Our target is beta-hexosaminidase from Pandoraea.

Its sequence: MTKPFILPGPDRDQRSDTISLMSTTSYDPAAPRPTTPLLIGKYVVYRKPLAGTPLTVYMIMFGNVVAGTQVSLPTKADCDTATKRHRAALEARAAEQAARDAQIAERDAKRKEAMDKRKAANAARAKVAA

Our starting nanobody, numbered sequentially along the chain: QVQLVESGGGSVQPGGSLRLSCVVSGYTLNDFAIGWFRQVPGKGLEWVSGIIERLNVTYYADSVKGRFTISQDNAKNTVYLQMNSLKPEDTAMYYCAADRIDDRYPGPFQYWGKGTQVTVSS

Predicted structure:
């Protein structure tokens, strides 16, 4: 059975804008279903065929997020590498955030110290005037 | 909203060259596969070329391999299709389309331009 011809154009609804926009289109009635995952060792890998092309994108999962993508069927080693890189990136991002937070806290502590010194100096001046 | 606008179409003699542009607005290209498709009136839609820059991937249909080159300029959010050695059978309406590479849902490409006409004739 041949696939019906679908002419691309401005009237075509765009799924990435909103999920609700996808559900209000003349079709699908729902968002497209995900493909059946592959299990490669302990790793969950989703396939996304790019419709109308010979390409398939493979998504190596880490929990509920995509840890890596590639256009060839992942090996177990590919999955190990992608997951390791993803975990390292999360750790690096957390370290950067912690460093920024520490920098802000130090700035705030210095401002408080300067304010406390000003208050003490003002109190000392008032005493002398008395 | 993601919008795609093609330009660069026109009429050319066989053996000539054209460069199509697809300007993407409302989103960055990093998480997208971008493709060029073409349609001759009365015929089905045909994939021509695709690029996934983040993965360093370019692909071509056999019918255009060696004659067409796809490229991407992230600073301008633009994808190009350089078409050399054009033949009458390349005459078609050319569309650029975009789809995400980081969702698990297959289906037609999500975003489509309005198309630009390429006509190759003596």

Every structure and binding effect you will meet here is a computer prediction, not a measurement.

## Design 1: Pro108

We begin in the binder's CDR3 loop, with tryptophan in place of Pro108, and predicted affinity decreases sharply. The proline only grazes the target's Arg15 and Ala51, yet with tryptophan there is no reliable model of the complex. Perhaps the large ring does not fit, or the loop changes shape. The starting nanobody remains the current lead.

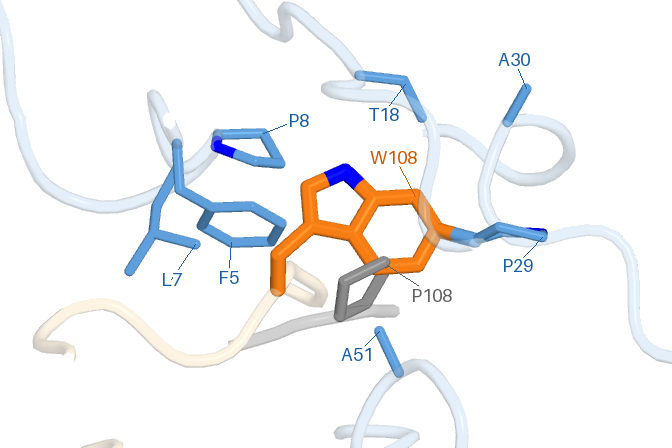
Tryptophan (orange) in place of binder Pro108 (gray), with target residues in blue, including Leu7, Pro8 and Ala51. Each close-up shows one of several predicted models, with close polar atoms joined by dashes; only those that persist from model to model count as bonds in the text.

## Design 2: Arg104

With leucine in place of Arg104, also in CDR3, predicted affinity is essentially unchanged. The arginine lies against the target's Tyr46 and Met59. Leucine keeps both and, as the binder shifts, adds target Pro34 and Met61. This suggests a largely nonpolar patch that accepts either leucine or the hydrocarbon stem of arginine. We keep the current lead.

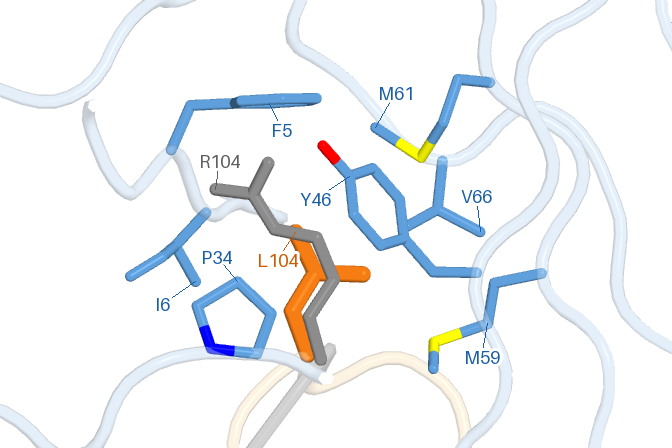
Leucine in place of Arg104, the old binder overlaid on the new pose, with target Pro34, Tyr46, Met59 and Met61.

## Design 3: Tyr105 and Phe109

Now take two CDR3 substitutions, lysine in place of Tyr105 and asparagine in place of Phe109. Predicted affinity decreases steeply. Tyr105 rests on the target's Pro32, and Phe109 on its Leu50 and Thr53, whereas the variant finds no convincing placement. Trading two aromatic rings for polar side chains plausibly costs packing, though we cannot divide the blame.

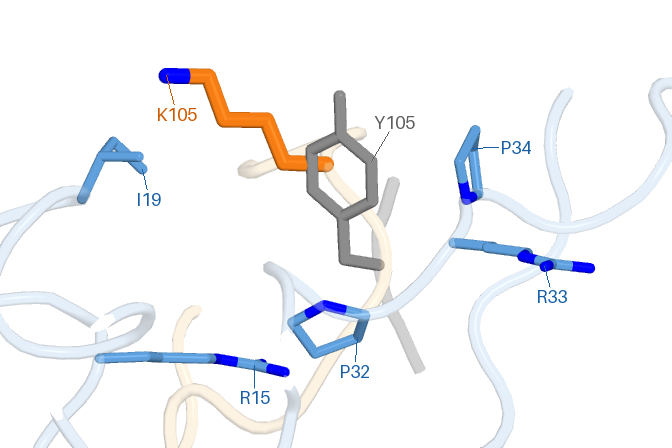
Lysine in place of Tyr105, overlaid on the earlier pose, with target Arg15, Pro32, Arg33 and Pro34.

## Design 4: Gly107

Phenylalanine in place of Gly107 decreases predicted affinity. This CDR3 glycine makes only light contact with the target's Arg15 and Ala51, and the variant's binding geometry is uncertain. Glycine fits tight spaces and allows unusual backbone angles, and the loop may need either property here.

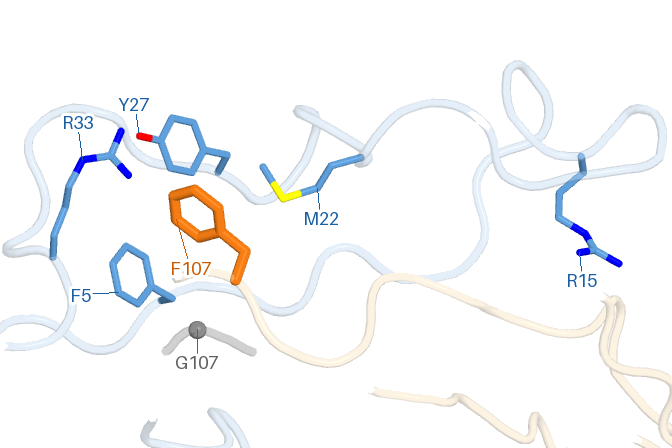
Phenylalanine in place of Gly107, with target Arg15, Met22, Tyr27 and Arg33.

## Design 5: Phe32, Ala33 and Pro108

Next we have tyrosine in place of Phe32 and valine in place of Ala33 in CDR1, with glutamate in place of Pro108 in CDR3. The decrease in predicted affinity is large. Phe32 has no consistent target partner, Ala33 just brushes the target's Leu50, and Pro108 is only lightly engaged. Those faint contacts do not explain the loss, and the variant gives us no trustworthy complex to inspect.

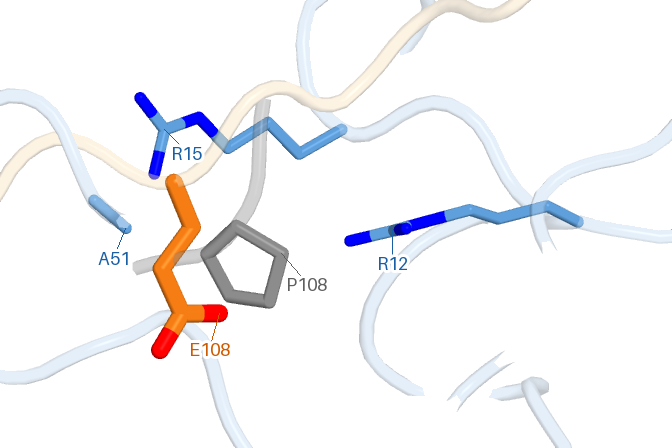
Glutamate in place of Pro108, overlaid on the earlier pose, with target Arg12, Arg15 and Ala51.

## Design 6: Pro108 and Phe109

Put glutamate in place of Pro108 and tryptophan in place of Phe109, and predicted affinity increases. Where phenylalanine lies on the target's Leu50 and Thr53, tryptophan covers Leu50 and Ala51 and hydrogen-bonds to the Ala51 backbone. Its ring carries an NH donor that phenylalanine lacks. Glu108 merely skims that same alanine.

The binder also shifts. Its framework Leu45 meets target Leu7, its Arg104 reaches target Met61, and its Gly107 pairs backbone to backbone with target Pro49. Meanwhile, its Asp99 loses a salt bridge to target Lys48, and its Pro106 leaves target Pro34. Tryptophan looks the likelier contributor, but the substitutions arrive together, and we carry both forward in the current lead.

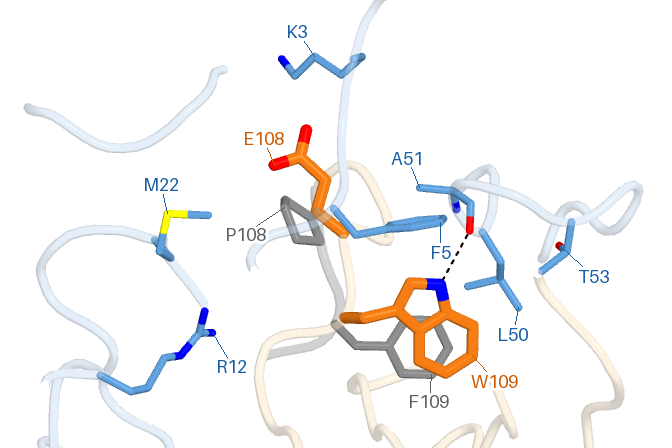
Tryptophan in place of Phe109 and glutamate in place of Pro108, with target Leu50, Ala51 and Thr53.

## Design 7: Gly107 and Trp109

With aspartate in place of Gly107 and phenylalanine in place of Trp109, predicted affinity decreases greatly. In the current lead, Gly107 makes backbone hydrogen bonds with the target's Pro49 and Ala51, and Trp109 grips the same loop. The variant has no dependable pose. Aspartate may disturb the close backbone approach, while phenylalanine removes a donor, so either could be responsible.

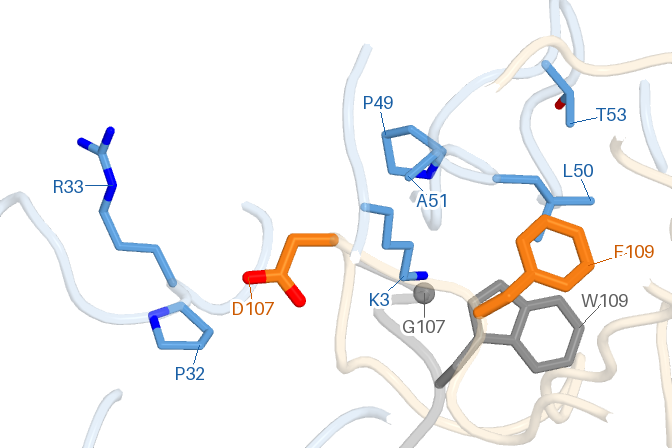
Phenylalanine in place of Trp109 and aspartate in place of Gly107, with target Pro49, Leu50, Ala51 and Thr53.

## Design 8: Gly107

Proline in place of Gly107, on its own, brings a large decrease in predicted affinity. Glycine's backbone pairing with target Pro49 and Ala51 gives way to an unresolved arrangement. Proline has no backbone NH and little freedom to turn. Since the phenylalanine and aspartate designs also fare poorly, the shared explanation may be a need for glycine's small size and flexibility.

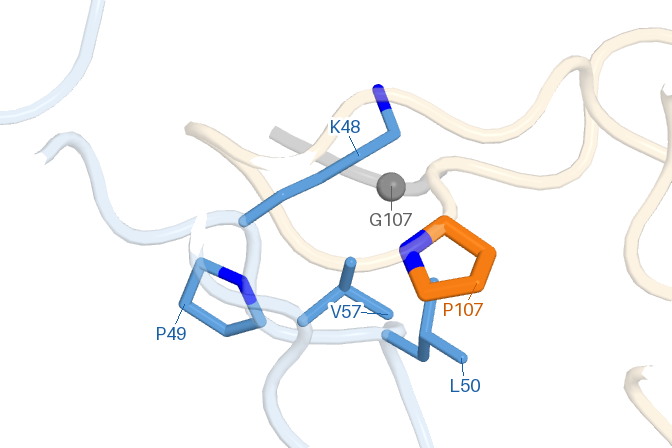
Proline in place of Gly107, overlaid on the earlier pose, with target Lys48, Pro49 and Leu50.

## Design 9: Ala33 and Tyr111

Here we pair arginine in place of Ala33 in CDR1 with leucine in place of Tyr111 in CDR3. Predicted affinity decreases sharply. The alanine sits just within reach of target Leu50, and the tyrosine hydrogen-bonds to target Asp17. A long, charged arginine may crowd the first site, and leucine has no hydroxyl for the second. With no credible model of the new complex, both remain conjectures.

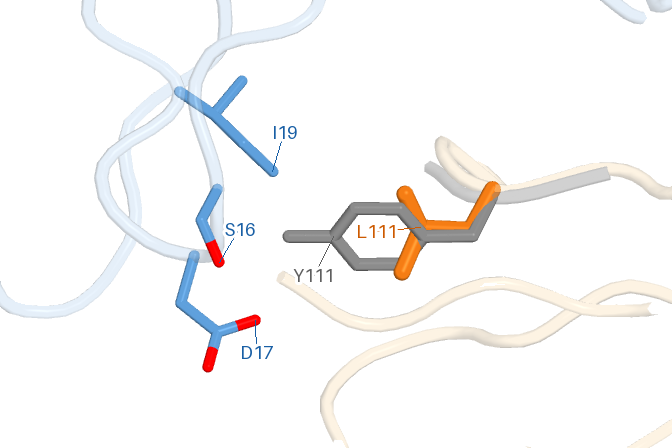
Leucine in place of Tyr111, overlaid on the earlier pose, with target Ser16, Asp17 and Ile19.

## Design 10: Trp109

What about leucine in place of Trp109? Predicted affinity decreases steeply, and the binder no longer settles into a clear position. Leucine is hydrophobic, but it offers less surface to the target's Leu50 and Ala51, and its side chain cannot bond to the Ala51 backbone. This single substitution suggests that nonpolar character alone is not enough here.

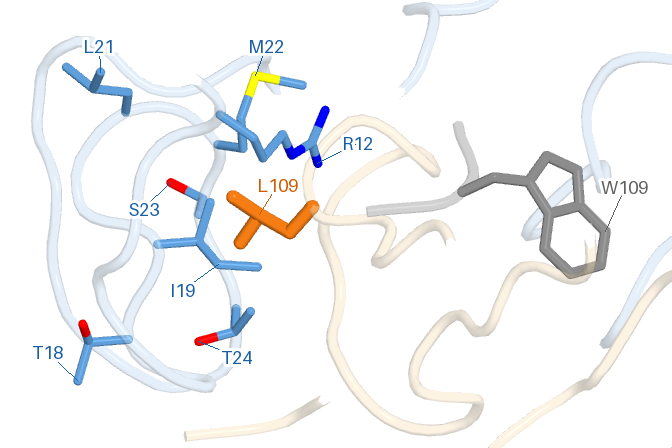
Leucine in place of Trp109, overlaid on the earlier pose, with target Ile19, Leu21 and Met22.

## Design 11: Asp102

Glutamate in place of Asp102 in CDR3 increases predicted affinity. Aspartate hardly reaches the target's Met59 and Val66, while glutamate packs against Val66 and hydrogen-bonds to target Thr69. The charge is the same, so the benefit probably comes from the reach of one extra methylene group.

Elsewhere, binder Asp99 regains its salt bridge with target Lys48, although binder Arg54 gives up its hydrogen bond to Thr69 and binder Ile101 leaves target Val57. This design becomes the current lead, carrying Glu102, Glu108 and Trp109.

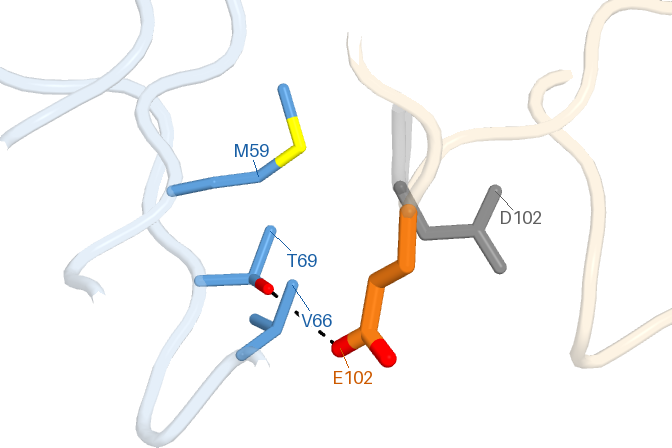
Glutamate in place of Asp102, with target Met59, Val66 and Thr69.

## Design 12: Leu55, Arg100 and Asp103

This design has phenylalanine in place of Leu55 in CDR2, plus valine in place of Arg100 and leucine in place of Asp103 in CDR3. We see a large decrease in predicted affinity. Beforehand, binder Leu55 lies against target Thr69 and Gln70, while target Lys48 takes a backbone hydrogen bond from Arg100 and a salt bridge from Asp103. Afterwards, the binder cannot be placed with confidence. Removing an acid beside that lysine is a plausible cause, but it is not tested separately.

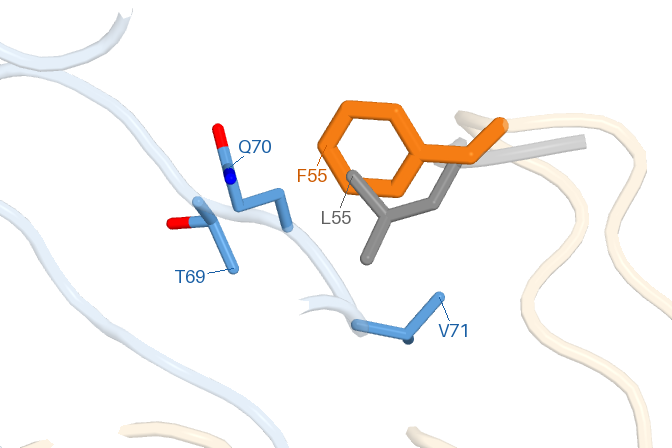
Phenylalanine in place of binder Leu55, overlaid on the earlier pose, with target Thr69, Gln70 and Val71.

## Design 13: Ile52 and Arg104

With valine in place of Ile52 in CDR2 and histidine in place of Arg104 in CDR3, predicted affinity decreases greatly. Isoleucine lightly touches the target's Leu50, Leu55, Val57 and Val71, and of these the shorter valine reaches only Leu55. Histidine preserves arginine's backbone bonds to target Thr35 and its packing against target Tyr46. Binder Glu102 trades its hydrogen bond to target Thr69 for packing. A looser fit may contribute, but these modest changes do not fully explain the loss.

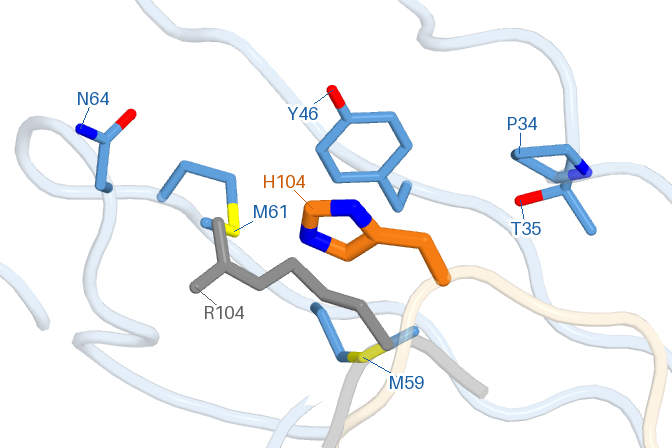
Histidine in place of Arg104, with target Thr35, Tyr46, Met59 and Met61.

## Design 14: Val57

In CDR2, tryptophan in place of Val57 sharply decreases predicted affinity. The ring keeps valine's contact with target Val71 and adds target Leu55, but binder Tyr59 loses its hold on that leucine. Further away, binder Asp103 loses its salt bridge to target Lys48, and binder Arg104 its backbone pairing with target Thr35. Some new contacts form around target Lys48 and Leu50, yet the added bulk seems to disturb more than it contributes.

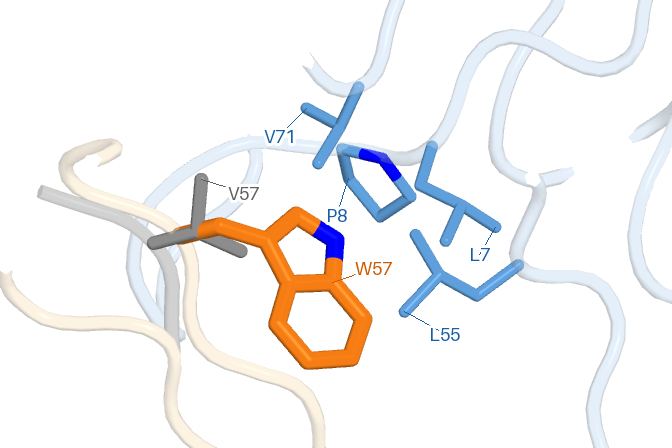
Tryptophan in place of binder Val57, the old binder overlaid on the new pose, with target Leu55 and Val71.

## Design 15: Tyr59

Lysine in place of Tyr59, again in CDR2, leaves predicted affinity about where it was. Tyrosine rests on the target's Thr53 and Leu55. Lysine keeps the leucine contact, presumably through its hydrocarbon chain, and binder Trp109 picks up Thr53, which may compensate. The current lead stays as it is.

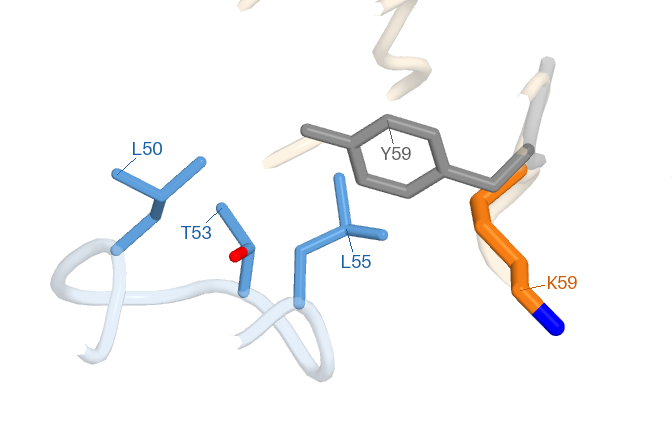
Lysine in place of Tyr59, with target Leu50, Thr53 and Leu55.

## Design 16: Glu102 and Trp109

Now we restore two starting residues, with aspartate in place of Glu102 and phenylalanine in place of Trp109. Predicted affinity decreases by a wide margin. Aspartate loses the bond to target Thr69 and only grazes Val66, while phenylalanine lies on target Leu50 and Thr53 without bonding to Ala51. The binder shifts, and its Leu45 leaves target Leu7. This fits our reading that reach and hydrogen bonding matter at these positions.

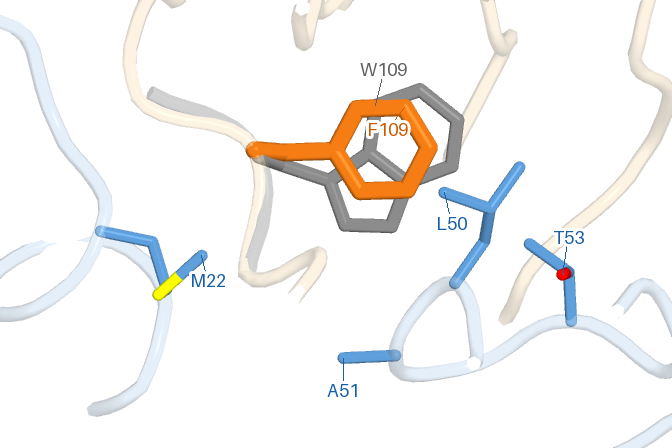
Phenylalanine in place of Trp109, the old binder overlaid on the new pose, with target Leu50, Ala51 and Thr53.

## Design 17: Glu102, Arg104 and Trp109

Take aspartate in place of Glu102 and phenylalanine in place of Trp109 again, and add leucine in place of Arg104. Predicted affinity decreases relative to the current lead. The hydrogen bonds to target Thr69 and Ala51 are again missing. In a shifted pose, leucine lies against target Tyr46 and Met59 but lacks arginine's backbone bonds to target Thr35. The decrease is milder than in the previous design, so leucine may help in this setting, but we carry nothing forward.

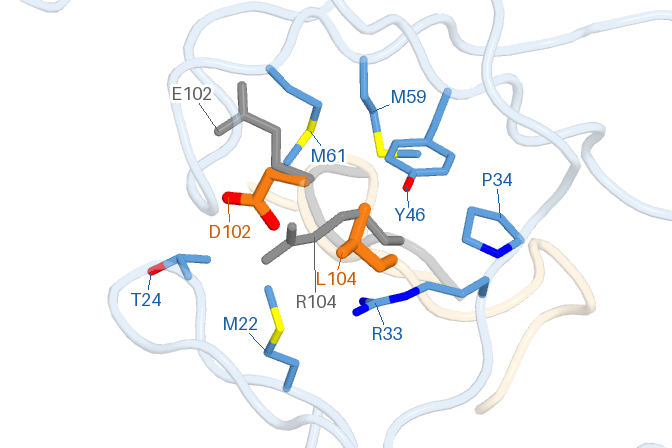
Leucine in place of Arg104 and aspartate in place of Glu102, the old binder overlaid on the new pose, with target Tyr46, Met59 and Met61.

## Design 18: Tyr59, Tyr105 and Tyr111

With lysine in place of Tyr59 in CDR2, and arginine in place of Tyr105 and asparagine in place of Tyr111 in CDR3, predicted affinity increases. Lysine keeps target Leu55 but lets go of Thr53. Arginine packs only against target Arg33, where tyrosine spans Pro32 to Pro34. Position 111 has no lasting contact in either this design or the current lead.

Binder Asp99 gains packing on target Leu50, and binder Ile101 engages target Lys48 and Thr69. Against that, the binder's Glu102, Asp103 and Gly107 lose, respectively, the hydrogen bond to target Thr69, the salt bridge to Lys48 and the pairing with Pro49. These exchanges do not clearly explain the gain. Lys59 alone is neutral, which points to the other substitutions or to the combination, and we keep all three.

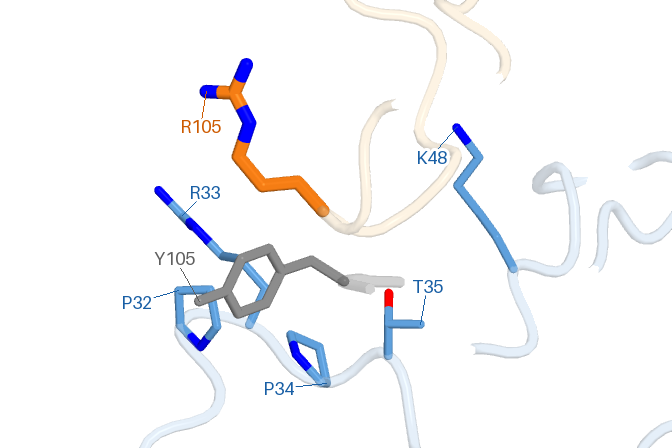
Arginine in place of Tyr105, with target Pro32, Arg33 and Pro34.

## What this target wants

Design 18 is our best overall, carrying Lys59, Glu102, Arg105, Glu108, Trp109 and Asn111. Its predicted affinity is far above that of the starting nanobody, and its interface is modelled with moderate confidence.

Its sequence: QVQLVESGGGSVQPGGSLRLSCVVSGYTLNDFAIGWFRQVPGKGLEWVSGIIERLNVTKYADSVKGRFTISQDNAKNTVYLQMNSLKPEDTAMYYCAADRIEDRRPGEWQNWGKGTQVTVSS

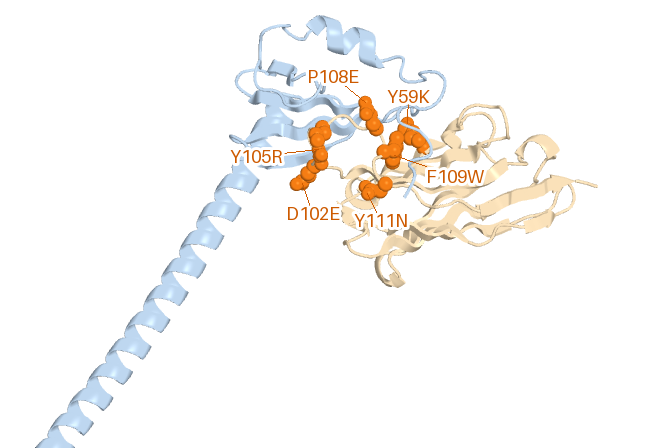
The whole final complex, with the target pale blue, the binder pale orange and side chains that differ from the start as orange spheres.

So what do the predictions favor? CDR3 carries most of the interface. Against the target's Leu50 and Ala51, they favor tryptophan at binder position 109, a broad ring with a hydrogen-bond donor, and glycine at 107 for a close backbone approach. Target Lys48 is met by the binder's acidic Asp99 and by backbone bonds from Arg100, Ile101 and Asp103. At binder position 102, glutamate is preferred to the shorter aspartate and reaches target Val66. At 104, arginine or leucine can cover the target's Tyr46, Met59 and Met61.

Nonpolar packing completes the modelled interface. Framework Phe37 and Trp47 lie on target Thr53, and CDR2's Leu55 and Val57 cover the target from Thr69 to Val71. Binder position 59 accepts tyrosine or lysine.

The predictions argue against replacing the binder's Gly107, shrinking its Trp109, or putting bulky tryptophan at its positions 57 or 108. More tentatively, because these substitutions come only in combinations, they discourage enlarging its Ala33, shortening its Ile52 or making the residues around target Lys48 more hydrophobic.